# Editing a nanobody against the methyltransferase RsmD

The starting design was a 119-residue nanobody set against a loop and neighbouring helical surface of RsmD, a 16S rRNA methyltransferase from an uncultured Campylobacter species. Every structure and every effect on binding described here was computed, and none was measured.

Target sequence: MKLFASINNGKFKGKKLLLPNLNTTRSTKSIVRDCVFNTLQNEIKNCVFIECFGGSALMAISALSNYAKQAYAIELDKKAYEIANKNALSINDGNIKILHGDCFLILPTLLESKEENLILYLDPPFDLRKGFDDIYEKIYNFLASINTNNIKGFVLEHYSKHKSPNKINTFNKVKFKNFGKTSLSFYFS

Starting nanobody: QVQLVESGGGLVQAGGSLRLSCAASGYTFGFYRTGWYRQAPGKERELVAGINLFYGKKYYADSVKGRFTISRDNAKNTVYLQMNSLKPEDTAVYYCAADTFRGNTFEYWGQGTQVTVSS

Backbone model:
Amino acid sequence: MKLFASINNGKFKGKKLLLPNLNTTRSTKSIVRDCVFNTLQNEIKNCVFIECFGGSALMAISALSNYAKQAYAIELDKKAYEIANKNALSINDGNIKILHGDCFLILPTLLESKEENLILYLDPPFDLRKGFDDIYEKIYNFLASINTNNIKGFVLEHYSKHKSPNKINTFNKVKFKNFGKTSLSFYFS
Amino acid sequence: QVQLVESGGGLVQAGGSLRLSCAASGYTFGFYRTGWYRQAPGKERELVAGINLFYGKKYYADSVKGRFTISRDNAKNTVYLQMNSLKPEDTAVYYCAADTFRGNTFEYWGQGTQVTVSS
Repeated sequence: MKLFASINNGKFKGKKLLLPNLNTTRSTKSIVRDCVFNTLQNEIKNCVFIECFGGSALMAISALSNYAKQAYAIELDKKAYEIANKNALSINDGNIKILHGDCFLILPTLLESKEENLILYLDPPFDLRKGFDDIYEKIYNFLASINTNNIKGFVLEHYSKHKSPNKINTFNKVKFKNFGKTSLSFYFS
Repeated sequence: QVQLVESGGGLVQAGGSLRLSCAASGYTFGFYRTGWYRQAPGKERELVAGINLFYGKKYYADSVKGRFTISRDNAKNTVYLQMNSLKPEDTAVYYCAADTFRGNTFEYWGQGTQVTVSS
């Protein structure tokens, strides 16, 4: 059985995107997506939006639908990457790129490019590991290690019981929203 | 390239102390964490203590909490393991390991240093 999500707003409103049929992959709910783009509003326009841990590229395509200048989705899993690539082709817009690989390796190359006004969206996969091997520990160390001059901000989608930091690198948490099991944390400088 | 060199091991009486050092070179790859592992004869290698280099979080195995302290000196590119109140069961080869953002778990390892705690 194939699962779909529809784009809620913008120039691709009503477009159906194919979702990965994986037990560990969860599509970002419509209400969570609406919160992201209602919060970002004018910040999304003409930005370069990078969806880390890309899944179906739903957030990247939604950003482009809300008039981001360019969107990227980075996906490590080959099957999910192939679905994301089909979705990107289906919107017939040259301003989205799907990248197959490890976000921690690919993202630095995008950060070193000439692109400015970057917004990062981070929705790491469900991970049972805790403590020193926790994916959030790796993410926070990565964000603390990078040059942020061309980054406008980032959004972390996380498990609600996970406590996100108040500050990471040059960015402060300026908004938090709980949706039950899932929460969003928004960081701007 | 990247090298990790341990020092400070040796023979010590139970209740005594040792300080292990892990000197790193080749930081151009950007380690994000360093860990101390140990392996006793016939046992699996276990993480003893770890430190995240940018976010500052430290980890300790339950068996060493309150006795061992991990720290770092950024100017010397060195991570330390202060081991106090040593017990015979702490006897092992201690390895320094480091990890980068490249997706490999603990890609870099030292050759190890022997710690022997006598009764």

Residues are numbered sequentially along each chain, without an antibody numbering scheme.

The target's loop residue Phe132 lay against binder Arg33 (CDR1), Leu47 (framework), Asn52 and Tyr59 (CDR2), and Phe106 (CDR3). Arg33 also formed a salt bridge with target Asp133. Along the target helix running through Glu137 to Ser145, the binder placed Tyr32, Asn52, Phe54, Tyr55, Lys57 and Phe101, with Lys57 pairing with Glu137. Binder Phe101 and Arg102 reached target Phe104 and Leu105, respectively.

Each variant was made from, and compared with, the baseline, meaning the best design up to that point.

## R33K, N52R and Y55G

Here R33K, N52R and Y55G together sharply lowered predicted binding, and the baseline stood. Binder Arg33 had held the target's Phe132 backbone and Asp133, Asn52 had hydrogen-bonded to Glu137, and Tyr55 had covered Tyr140, Asn141 and Pro165. The variant had no reliable placement on the target. Lysine offers fewer hydrogen-bond donors than arginine, and glycine has no side chain to pack, but no single edit could be blamed.

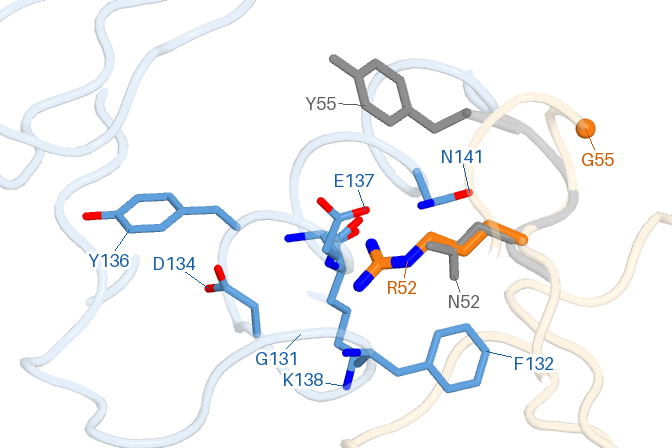
Y55G and N52R laid onto the earlier pose, with old side chains gray, new ones orange and target residues, including Phe132, Glu137 and Asn141, blue. Only one of the repeated predictions is pictured each time, with dashes for its possible hydrogen bonds; a bond that most other predictions lack is treated as absent in the text.

## Y59Q

With Y59Q, the binder was predicted to hold the target far less firmly, so the edit was dropped. Tyr59 in CDR2 had rested against target Phe132, and with glutamine there was no trustworthy pose. A flexible polar amide was probably a poor substitute for a ring beside that hydrophobic side chain.

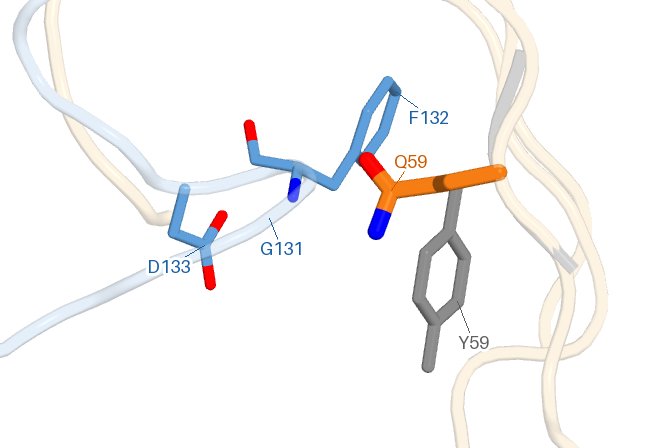
Y59Q laid onto the earlier pose, near target Gly131, Phe132 and Asp133.

## N52Y

Next to the baseline, the N52Y variant was predicted to bind better, and it became the new baseline. Asn52 in CDR2 had touched target Phe132 and Asn141 and hydrogen-bonded to Glu137. Tyrosine packed against all of these and traded that bond for one to the Phe132 backbone. Its larger, polar-tipped ring seemed well suited to spanning the target's loop and helix.

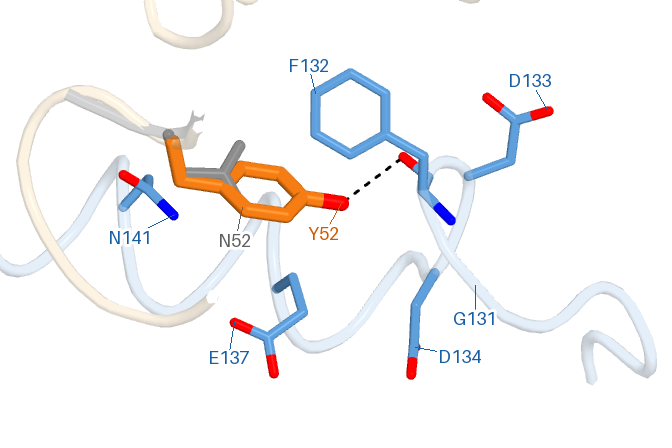
N52Y with target Phe132, Glu137 and Asn141.

## F101Y

Here F101Y greatly lowered predicted binding and was not kept. Phe101 in CDR3 had nestled among target Phe104, Lys138, Asn141, Phe142 and Ser145, with a backbone hydrogen bond to Lys138. Tyrosine retained only Phe104 and Phe142, and the pose shifted. Binder Arg33 let go of target Phe132 and Asp133 and paired with Asp134, while Tyr52 gained contact with Asp134 and Phe54 a backbone bond to Glu137. In this setting, the added hydroxyl apparently could not fit without disturbing the loop contacts.

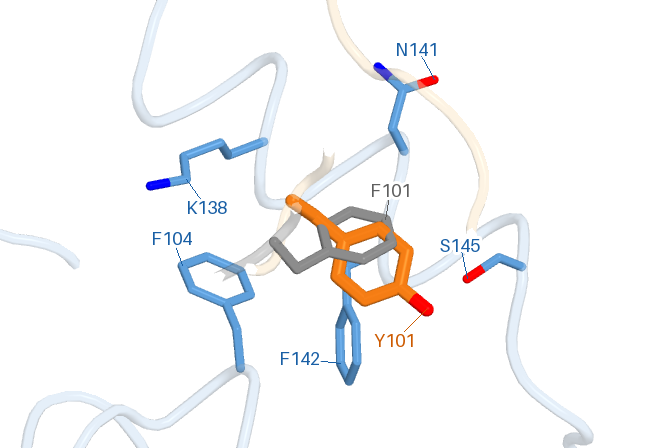
F101Y among target Phe104, Lys138, Asn141, Phe142 and Ser145.

## Y32R

With Y32R, the modelled hold on the target was much weaker, and the baseline was unchanged. Tyr32 in CDR1 had packed against target Lys138 and Asn141, whereas the arginine variant could not be placed with confidence. The edit removed a ring and put a positive charge near a lysine, either of which may have hurt.

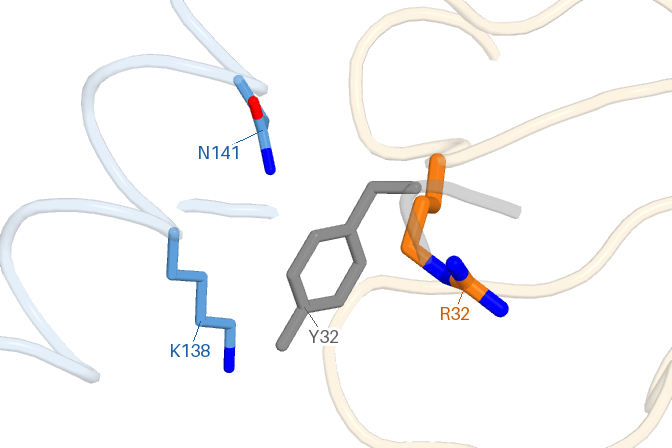
Y32R beside target Lys138 and Asn141.

## Y32L

Next to the baseline, the Y32L variant was predicted to bind far worse and was also discarded. It had no dependable pose, although leucine adds no charge. Repulsion therefore could not explain both losses at binder position 32. The shared cause may have been removal of the tyrosine lying against target Lys138 and Asn141.

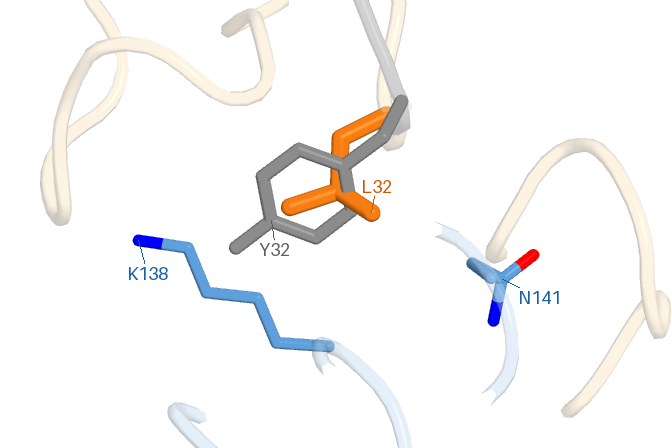
Y32L beside target Lys138 and Asn141.

## F54V, Y55R and F101Y

Here F54V, Y55R and F101Y together raised predicted binding, and all were carried forward. In CDR2, Val54 kept the backbone hydrogen bond to target Asn141 and packed on Ala144 instead of Ser145. Arg55 gave up the tyrosine's contact with Pro165, stayed against Tyr140 and Asn141, and formed a salt bridge with Glu137. Binder Tyr52 gained a bond to the Asp134 backbone.

This time Tyr101 retained most of the phenylalanine's contacts and added hydrogen bonds to the backbone of target Asn141 and Phe142. Since F101Y alone had fared badly, its effect seemed to depend on its neighbours. The smaller Val54 may have made room, but this variant could not apportion the credit.

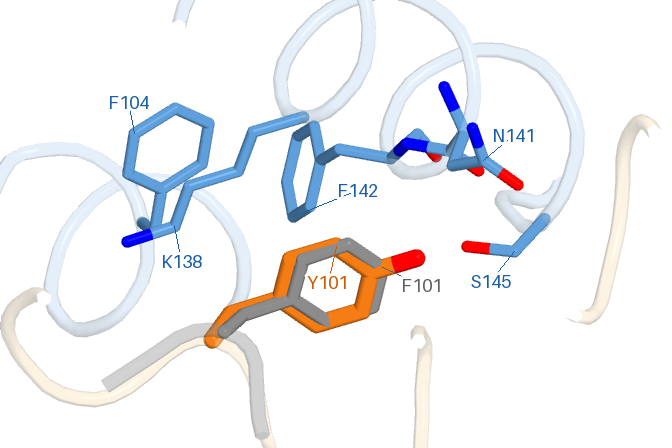
F101Y, made together with F54V and Y55R, among target Phe104, Lys138, Asn141 and Phe142.

## Y32F, R33A and F106L

With Y32F, R33A and F106L, the binder was expected to hold the target far less firmly, and none was kept. Binder Tyr32 had touched target Lys138, Arg33 had gripped Phe132 and Asp133, and Phe106 had leaned on Phe132. No credible pose emerged. Alanine cannot form a salt bridge, making R33A a plausible culprit, though the lost hydroxyl and lost ring could also have mattered.

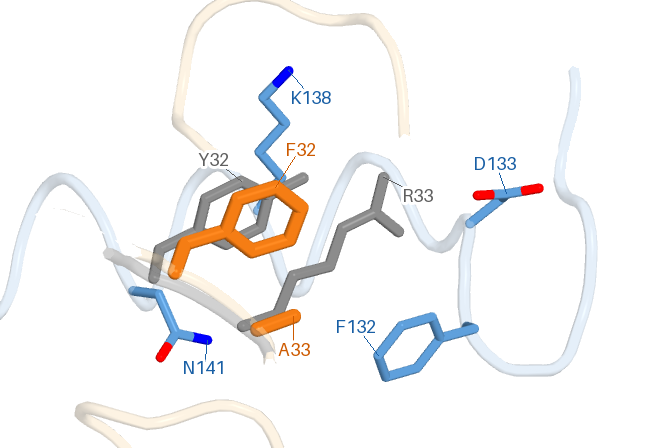
Y32F and R33A with target Phe132, Asp133, Lys138 and Asn141.

## R33H, G50E and Y101L

Next to the baseline, the variant with R33H, G50E and Y101L was predicted to bind much worse and was set aside without a reliable pose. Histidine is shorter than binder Arg33 and mostly neutral, so probably a poorer partner for target Asp133. Glutamate put bulk and charge where Gly50 in CDR2 had only grazed Phe132. Leucine removed Tyr101's ring from beside target Phe104 and Phe142. These possible costs could not be separated.

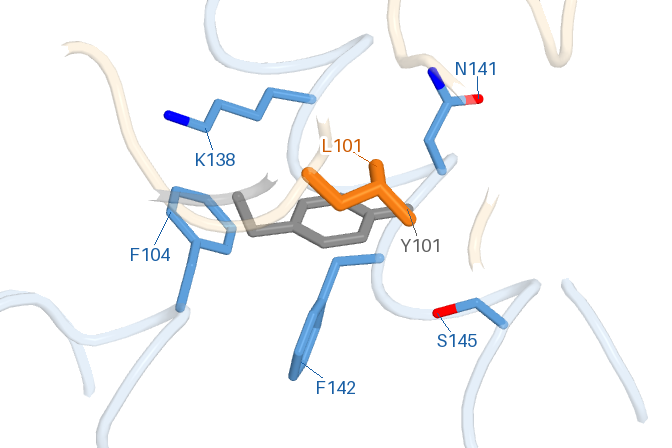
Y101L among target Phe104, Lys138, Asn141 and Phe142.

## R102G

Here R102G raised predicted binding and joined the baseline. Arg102 in CDR3 had packed against target Leu105, while glycine only brushed Asp102 and Leu105. The contacts did not explain the gain. Removing a charged group from beside a hydrophobic residue, or letting CDR3 bend more freely, might have helped.

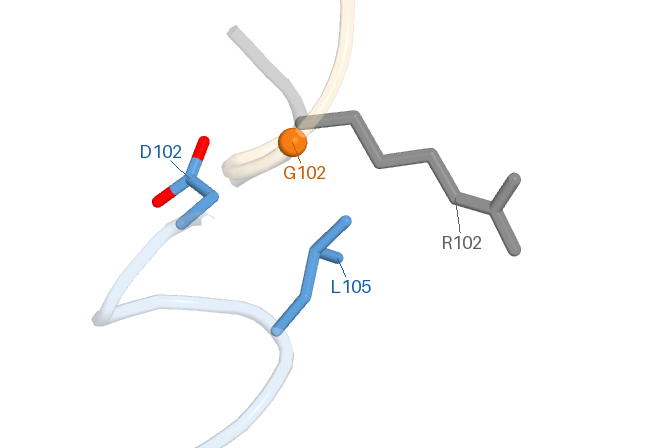
R102G near target Asp102 and Leu105.

## Y52R, V54Q and F106L

With Y52R, V54Q and F106L, the predicted hold weakened greatly, so the baseline remained. Binder Tyr52 had bonded to the backbone of target Phe132 and Asp134, Val54 had sat against Asn141, Ala144 and Ser145, and Phe106 had touched Phe132. The variant had no convincing placement. Stripping two rings from around Phe132 was a likely cost, although the longer, polar Gln54 may have contributed.

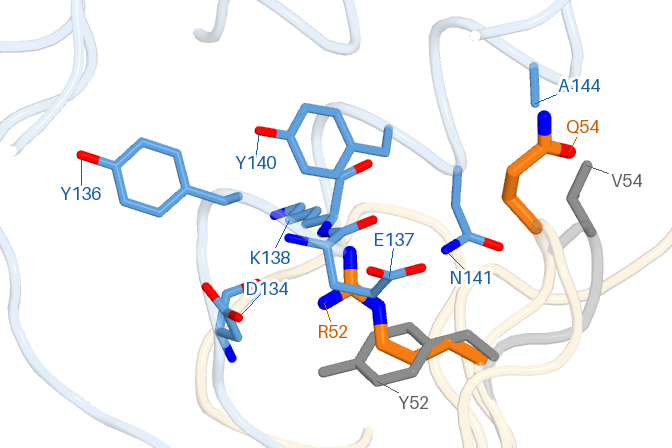
Y52R and V54Q laid onto the earlier pose, near target Asp134, Glu137, Asn141 and Ala144.

## Y32V, I51T and K57R

Next to the baseline, the variant with Y32V, I51T and K57R was predicted to bind far worse and was not retained. Binder Tyr32 had packed on target Lys138 and Lys57 on Glu137, while Ile51 had scarcely reached Phe132. The new pose was too uncertain to interpret. The result fitted the earlier losses on replacing Tyr32, without clearing the other edits.

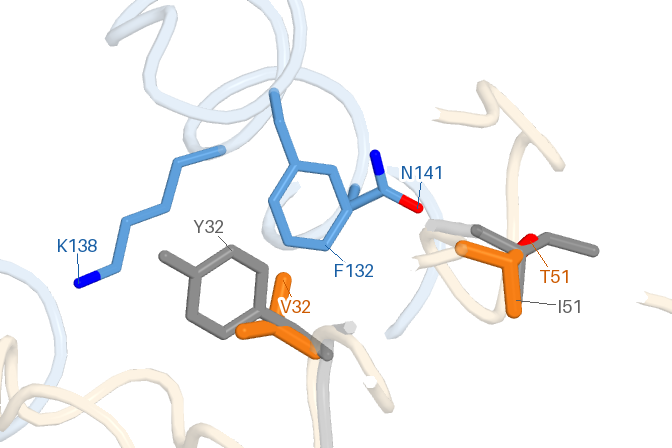
Y32V and I51T with target Phe132, Lys138 and Asn141.

## I51G

Here I51G steeply lowered predicted binding, left no dependable pose and was dropped. Ile51 in CDR2 had made only glancing contact with target Phe132, too little to explain the loss. This position usually points into a nanobody's core, so glycine may have loosened the support for binder Tyr52 and its loop.

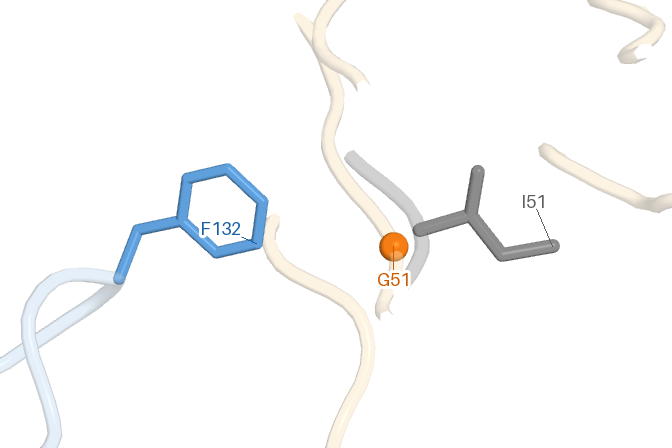
I51G near target Phe132.

## R55K

With R55K, the binder was predicted to hold the target much less firmly, and arginine stayed. Binder Arg55 had formed a salt bridge with target Glu137, lain along Tyr140, Asn141 and Ala144, and made a backbone bond to Asn141. Lysine kept the charge but gave no trustworthy pose. Tyrosine had served here earlier, suggesting that a broad, flat group mattered more than charge alone.

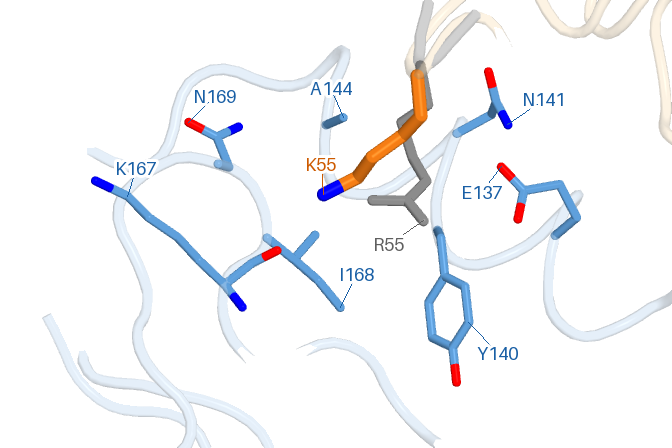
R55K laid onto the earlier pose, near target Glu137, Tyr140, Asn141 and Ala144.

## R33M, V54L and Y59E

Next to the baseline, the variant with R33M, V54L and Y59E was expected to bind far worse and was discarded. It could not be placed reliably. Methionine lacks the charge that binder Arg33 had offered target Asp133, and leucine added bulk where Val54 had met Ala144. Glutamate replaced Tyr59's ring against Gly131 and Phe132 with a negative charge near an acidic loop. That echoed Y59Q, though any of the edits could have contributed.

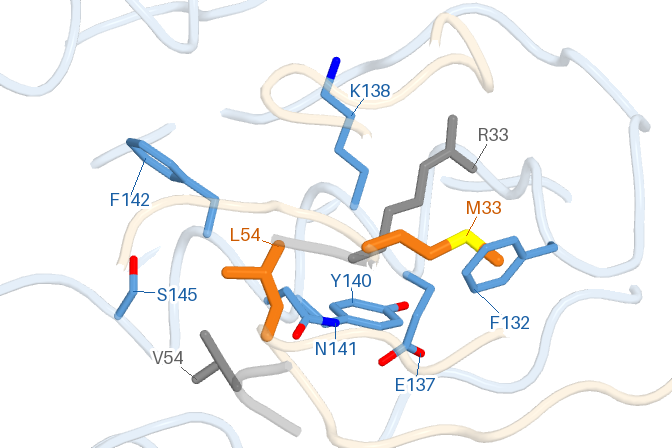
V54L and R33M laid onto the earlier pose, near target Phe132, Asn141 and Ser145.

## G35R

Here G35R lowered predicted binding and was not adopted. Gly35 in CDR1 had been just within reach of target Phe132, and arginine found no consistent target contact. Binder Arg33 and Tyr52 both lost their packing on Phe132, and Tyr52 lost its bond to that residue's backbone. The long side chain probably crowded the space that received Phe132.

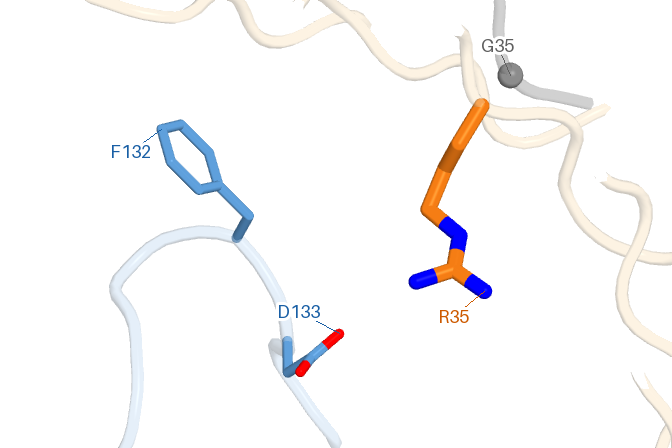
G35R near target Phe132 and Asp133.

## Y101F

With Y101F, the binder was predicted to hold the target about as firmly, and the baseline kept its tyrosine. Phenylalanine preserved the packing on target Phe104, Lys138, Asn141 and Phe142 and the backbone bond to Lys138, losing only the bonds to the Asn141 and Phe142 backbone. The hydroxyl thus appeared dispensable here, hinting that the earlier joint gain owed more to F54V, Y55R or both.

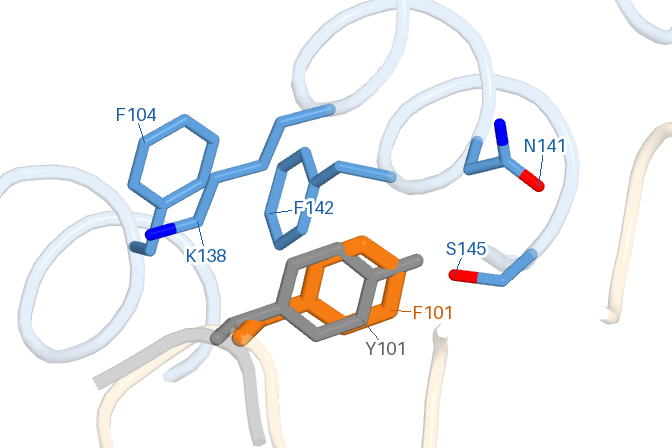
Y101F among target Phe104, Lys138, Asn141 and Phe142.

## The final design

The best design carried N52Y, F54V, Y55R, F101Y and R102G. It was predicted to bind far better than the start, with a confidently modelled interface.

Final nanobody: QVQLVESGGGLVQAGGSLRLSCAASGYTFGFYRTGWYRQAPGKERELVAGIYLVRGKKYYADSVKGRFTISRDNAKNTVYLQMNSLKPEDTAVYYCAADTYGGNTFEYWGQGTQVTVSS

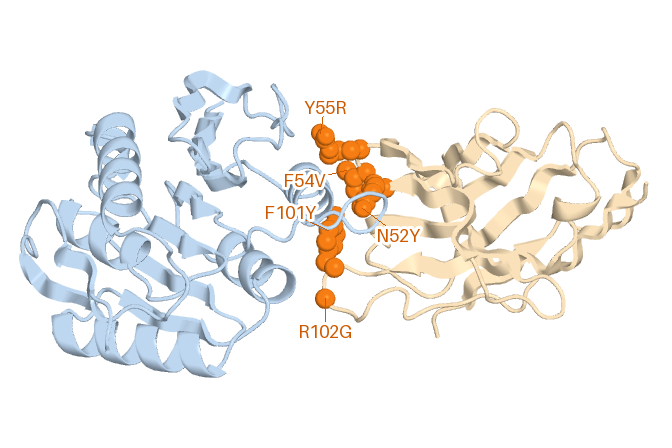
The final complex, with the target pale blue, the binder pale orange and side chains that differ from the start as orange spheres.

## What this target wants from a binder

At the target's loop, the predictions favored enclosing Phe132 with binder Arg33, Leu47, Tyr52, Tyr59 and Phe106. Single edits supported tyrosine at 52 and 59. Arginine at 33 paired with target Asp133, but it and Phe106 were only replaced alongside other residues, and Leu47 was never tested.

Along the helix, they favored binder Tyr32 against target Lys138, arginine at 55 against Glu137 and Tyr140, and valine at 54 in company with that arginine. Position 101 suited an aromatic ring beside target Phe104 and Phe142, with tyrosine tolerated only in designs carrying Val54 and Arg55. Glycine was preferred to arginine at 102.

The predictions argued against arginine or leucine at binder position 32, a bulky arginine at 35, removing the side chain at 51, glutamine at 59, and treating lysine as equivalent to arginine at 55.